# Designing a minibinder against a winged helix protein

The target is a winged helix DNA-binding domain-containing protein from Actinomycetes.

Target sequence: MTAPRFDELIHAPTRLSLVSLLAASDWADFRYLREQLAMSDSALSKQLSTLEQAGYVEVRKSFVGKRPRTSVRLGRAGRHAFDGHVAALQEIVARAGGSLRS

Starting minibinder: SLKEFIEEFIKEIEERQKKIVKETFEKGMSPREVFRKFLKSFKEFSKEAKELAKKYKKEGHEEVEEILLIIVQYVFIEGFLEVQKDVKKREKSQ

Every structure and binding change described here is a model's prediction for that variant, not a measurement.

## The helix 2 edge

In step 1, the binder replacements Pro31His and Glu66Asp make the modelled interaction stronger, and the pair enters the running best. Pro31, in helix 2, has no stable partner, whereas histidine hydrogen-bonds to target Tyr32. In helix 3, shortening Glu66 removes a marginal contact with target His11, and binder Phe76 settles against target Ser20. The new hydrogen bond is the likeliest explanation, though neither replacement is tested alone.

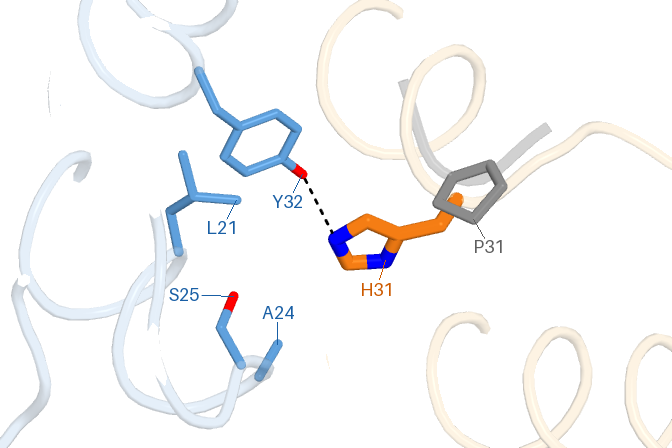
Pro31His beside target Ala24, Ser25 and Tyr32, with the old side chain gray, the new one orange and target residues blue. In every panel, a dashed line is a polar contact in that particular model; the text goes by what most predictions agree on, which may be fewer bonds.

## Along the target's C-terminal helix

Step 2 tries Ile6Ser and Ile10Leu in helix 1, and predicted binding is reduced. Serine still lies against target Ala96, while residue 10 shifts from target Leu100 to Val93. Serine offers these nonpolar surroundings little hydrophobic surface, which may be the cost, but the shifted leucine could also contribute.

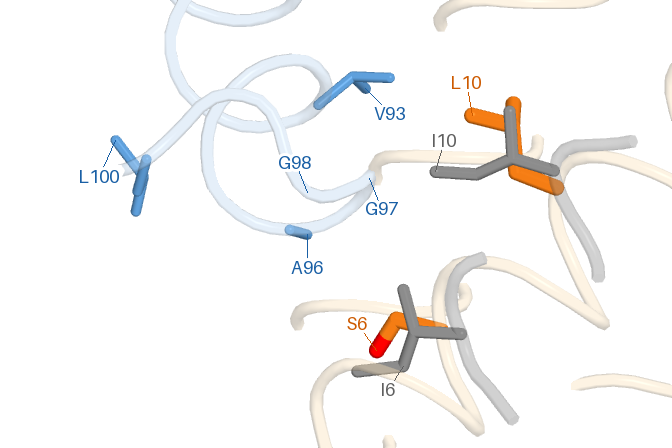
Ile6Ser and Ile10Leu with target Val93, Ala96 and Leu100.

Lys3Arg with Ile6Arg, in step 3, is predicted to be harmful. Arg3 only grazes target Arg95 and Gly97, and Arg6 keeps the contact with target Ala96 while adding a hydrogen bond to its backbone. Farther away, binder Phe42, Phe76 and Ile77 lose their contacts with target Leu16, Ser20 and Phe82, respectively. A bond at the rim apparently cannot make up for looser central packing.

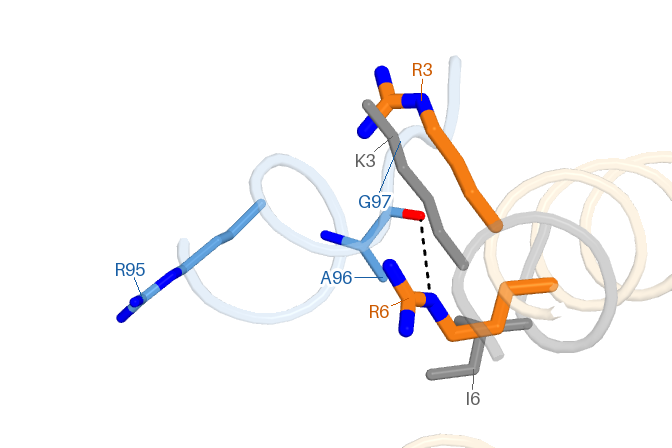
Lys3Arg and Ile6Arg near target Arg95, Ala96 and Gly97.

Step 4 combines Ile6Leu and Ile71Val. Predicted binding is essentially unchanged, and the running best stays as it is. Leu6 eases away from target Ala96 as binder Ile10 picks up that contact, and valine in helix 3 still reaches target Val93. This patch seems to tolerate modest changes among aliphatic side chains.

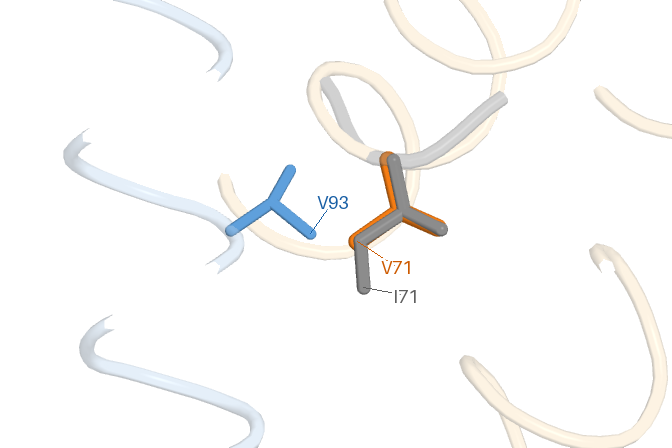
Ile71Val opposite target Val93.

With Glu7Trp and Ile70Phe in step 5, the modelled interaction gets weaker. Tryptophan in helix 1 only brushes target Gly97, against which the glutamate rests. Phe70 in helix 3 keeps isoleucine's contacts with target Phe6, Leu89 and Ile92 and adds His11. The rings may fit awkwardly, but the contacts do not clearly explain the result.

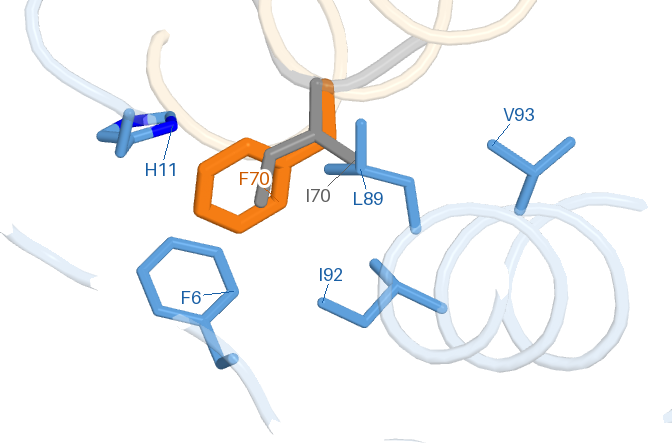
Ile70Phe among target Phe6, His11, Leu89 and Ile92.

## The face formed by helices 2 and 3

Step 6, Phe35Asn with Gln84Met, is predicted to be harmless but no improvement, so it is not carried forward. Phe35 in helix 2 lies across target Leu21, Gln36 and Leu37; asparagine keeps only Gln36, hydrogen-bonding to its side chain and backbone. Met84 in helix 3 sits against target Ala24, as glutamine does. Other packing contacts come and go, and the new polar bonds may roughly offset the lost hydrophobic surface.

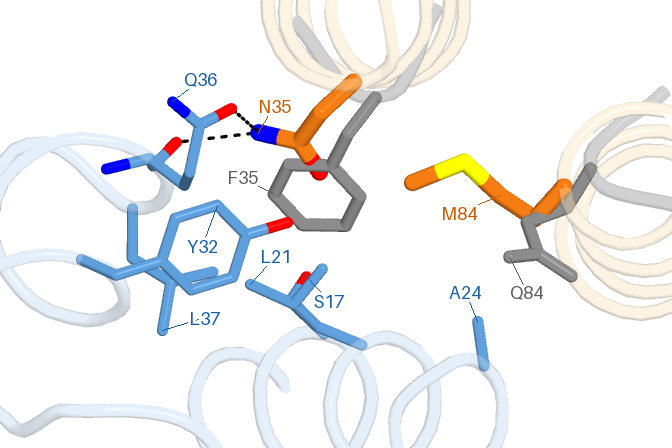
Phe35Asn and Gln84Met with target Leu21, Ala24, Gln36 and Leu37.

Step 7 puts Gln73Leu, Val75Ile and Phe76Tyr into helix 3, at a large predicted loss. Gln73 hydrogen-bonds to both the backbone and side chain of target His11; leucine touches target Leu16 and Leu89 but cannot make those bonds. Tyr76 loses the contact with target Ser20, residue 75 stays out of the interface, and binder Arg32, Phe42 and Ile77 each give up some packing. Losing the polar anchor is a plausible cause, although the tyrosine could share the blame.

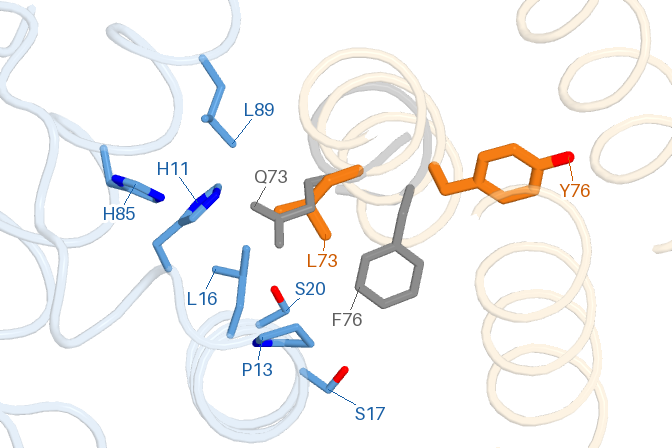
Gln73Leu and Phe76Tyr near target His11, Leu16, Ser20 and Leu89.

Ile67Thr and Gln73Phe follow in step 8, and predicted binding is reduced. Residue 67 skims target Ala96 either way. Phe73 rests against target His11 and Leu16 without hydrogen bonds, and binder Phe76 again comes off target Ser20. Together with step 7, this suggests that filling the space beside His11 is no substitute for bonding to it.

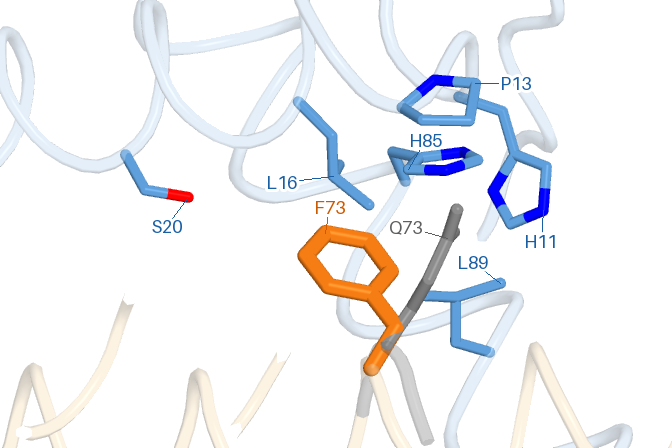
Gln73Phe beside target His11, Pro13 and Leu16.

Step 9 brings Ile77Val and Phe80His, a predicted gain that becomes the running best. Valine keeps isoleucine's hydrophobic partners, target Leu16, Phe82 and Val86, while His80 touches target Ser20, Leu21 and Ala24 more lightly than phenylalanine does. The backbone of target Ala24 now bonds to binder His31 instead of binder Lys88. Slightly smaller side chains on helix 3 may let helix 2 seat better.

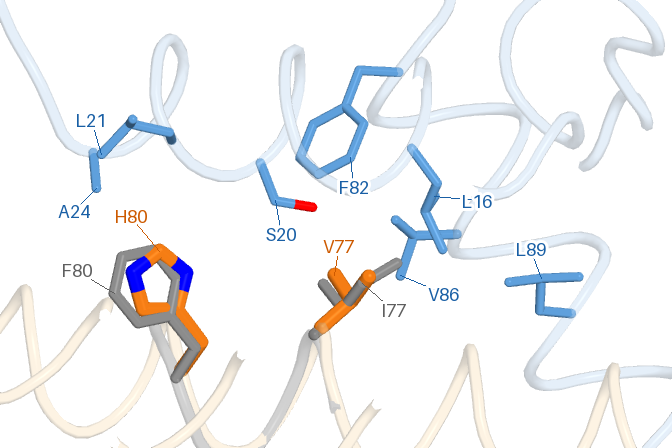
Ile77Val and Phe80His with target Leu16, Ser20, Ala24, Phe82 and Val86.

In step 10, Phe42Leu and His80Gln make the modelled interaction much weaker. Leu42 in helix 2 leaves target Leu16 and only just reaches Ser17, while Gln80 finds no lasting partner. Binder His31 loses its bond to target Ala24 and its packing against Tyr32, and binder Phe76 leaves target Ser20. New contacts with target Gln36 and Leu37 do not compensate, so one or both rings probably help position this face.

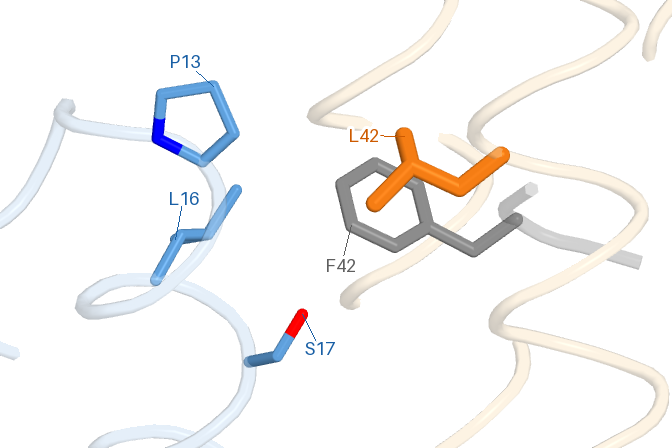
Phe42Leu near target Pro13, Leu16 and Ser17.

Step 11 pairs Arg32Phe with Leu81Phe and is predicted to be very harmful. Binder residue 32 moves from target Tyr32 to Gln36. Phe81 keeps leucine's contact with target Phe82 and spreads onto Ser20, Ala23 and Ala24. Meanwhile, binder His31 suffers the same losses as in step 10, and binder Val77 parts from target Phe82. The added bulk seems to win contacts by displacing more useful ones.

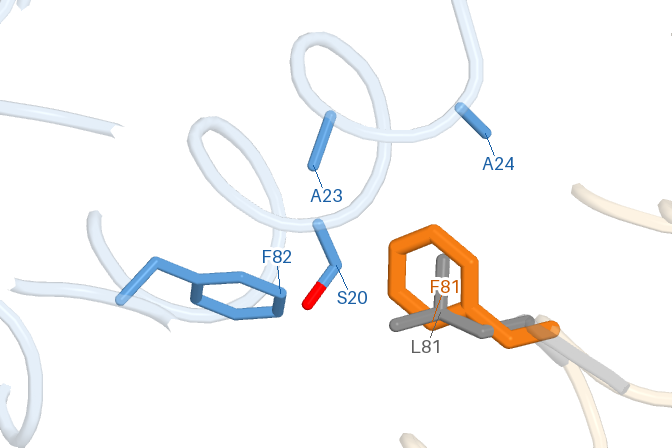
Leu81Phe among target Ser20, Ala23, Ala24 and Phe82.

## Around target His11, Tyr32 and Gln36

Step 12 introduces Arg36Lys, Ile67Leu and Gln73Lys. Predicted binding is improved, and all three join the running best. Where Arg36 merely brushes target Gln36, lysine lies against it and hydrogen-bonds to the backbone of target Glu35. Leu67 gains a contact with target Ala96, and binder Phe42 gains one with target Pro13. Lys73 preserves the hydrogen bonds to target His11 and the contact with Leu16, and also packs against His11. A donor on a long aliphatic stem appears well suited here, though the credit cannot be divided among the three.

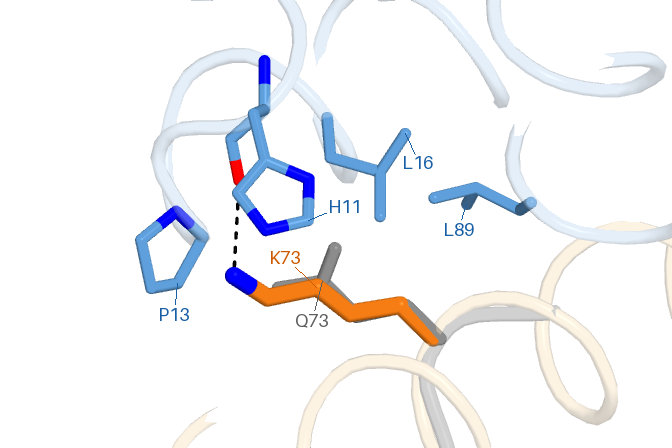
Gln73Lys beside target His11, Pro13, Leu16 and Leu89.

Phe35Trp, Phe76Leu and Gln84Lys, in step 13, give a large predicted loss. The model cannot place this variant reliably, so its contacts are unknown. In the running best, Phe35 covers target Leu21, Gln36 and Leu37, Phe76 meets target Ser17 and Ser20, and Gln84 touches target Ala24. Crowding by tryptophan or loss of the flat ring at 76 could be responsible.

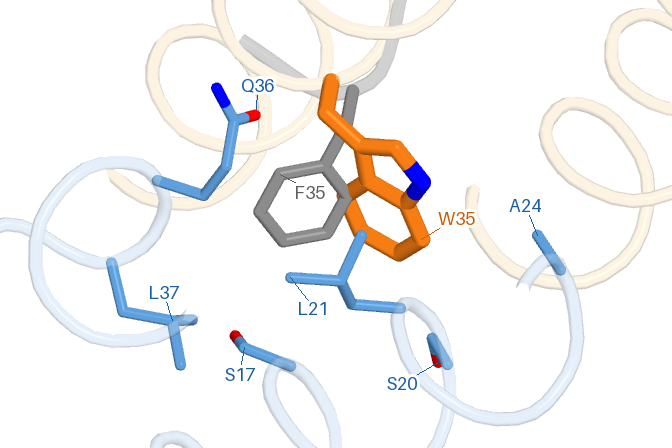
Phe35Trp, laid onto the earlier design's pose, with target Leu21, Gln36 and Leu37.

Step 14 tries His31Leu and Ile71Leu, and predicted binding is sharply reduced, again without a trustworthy binding arrangement. His31 hydrogen-bonds to target Ser25, Tyr32 and the Ala24 backbone, which a leucine side chain cannot do. Ile71 has only a glancing contact with target Val93, so the histidine is the likelier loss.

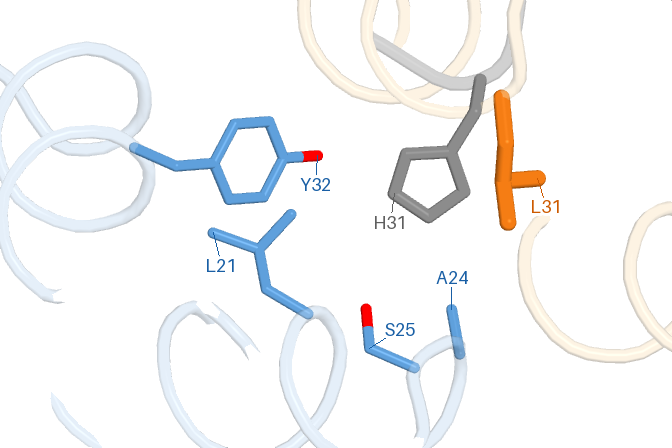
His31Leu near target Ala24, Ser25 and Tyr32.

With Lys73Pro and Leu81Asp in step 15, the modelled interaction gets far weaker. Proline still touches target His11 and Leu16 but loses the hydrogen bonds, and probably distorts helix 3. Aspartate abandons target Phe82, a poor partner for a carboxylate. The backbone of binder Leu69 does pick up a bond to target His11, but binder His31 loses its bonds to target Ala24 and Ser25, and binder Glu7 leaves target Leu100.

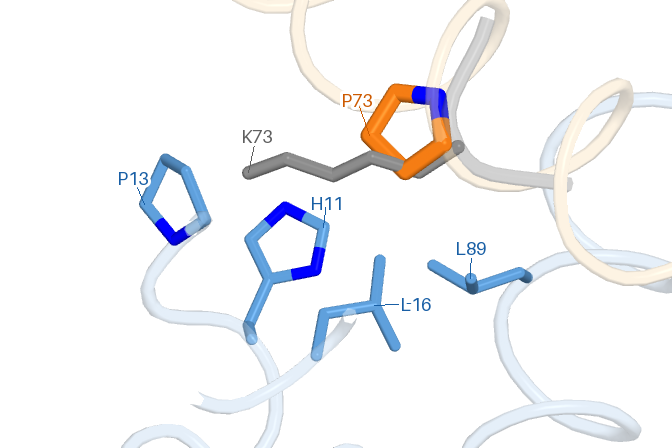
Lys73Pro with target His11, Pro13, Leu16 and Leu89.

Step 16, Lys36Ile with Phe76Leu, is predicted to be strongly harmful, and the complex is too uncertain to read contacts from. Isoleucine cannot reproduce lysine's bond to the target Glu35 backbone, and leucine removes the ring lying over target Ser17 and Ser20. Both variants carrying Phe76Leu fare very badly, which makes it a suspect without isolating it.

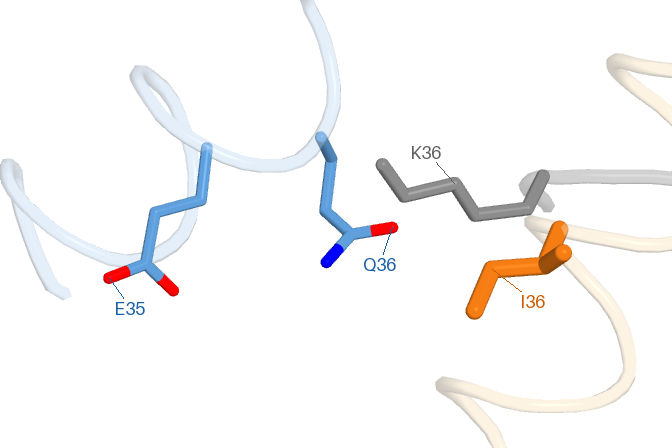
Lys36Ile beside target Glu35 and Gln36.

## What this target wants from a binder

The best design overall comes from step 12 and carries Pro31His, Arg36Lys, Glu66Asp, Ile67Leu, Gln73Lys, Ile77Val and Phe80His. Its interface is confidently modelled, and predicted binding is greatly improved over the start.

Final sequence: SLKEFIEEFIKEIEERQKKIVKETFEKGMSHREVFKKFLKSFKEFSKEAKELAKKYKKEGHEEVEDLLLIIVKYVFVEGHLEVQKDVKKREKSQ

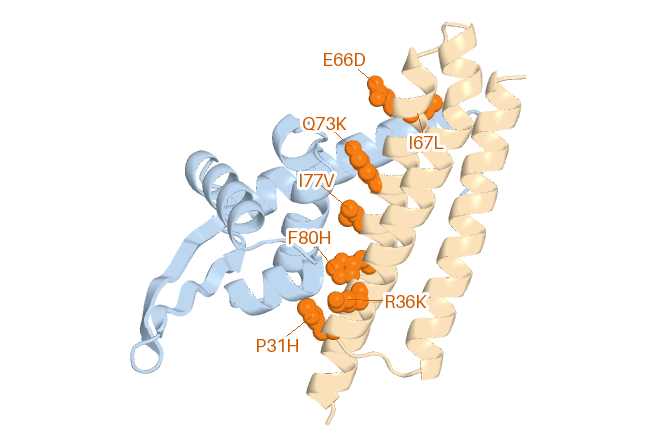
The whole final complex, with the target pale blue, the binder pale orange and side chains that differ from the start as orange spheres.

The predictions favor hydrogen-bonding anchors around a closely fitted hydrophobic strip, although every preference is inferred from replacements made in groups. The anchors are histidine at binder position 31, facing target Ala24, Ser25 and Tyr32; lysine or glutamine at 73, facing target His11; and lysine at 36, reaching the target Glu35 backbone.

The strip is binder Leu67, Ile70, Tyr74, Val77 and Leu81, running along the target helix from Phe82 to Ala96. Beside it, the predictions favor keeping the rings of binder Phe42, Phe76 and His80 over target Pro13, Ser17 and Ser20. There appears to be room for conservative aliphatic changes at binder positions 6 and 71, and for either phenylalanine or asparagine at 35.

The binder changes to avoid, as modelled, are nonpolar residues at the anchors, proline within helix 3, polar or charged residues at 6 and 81, and extra aromatic bulk at 35, 70 and 81. An added contact seems worthwhile only if the anchors and central packing stay seated.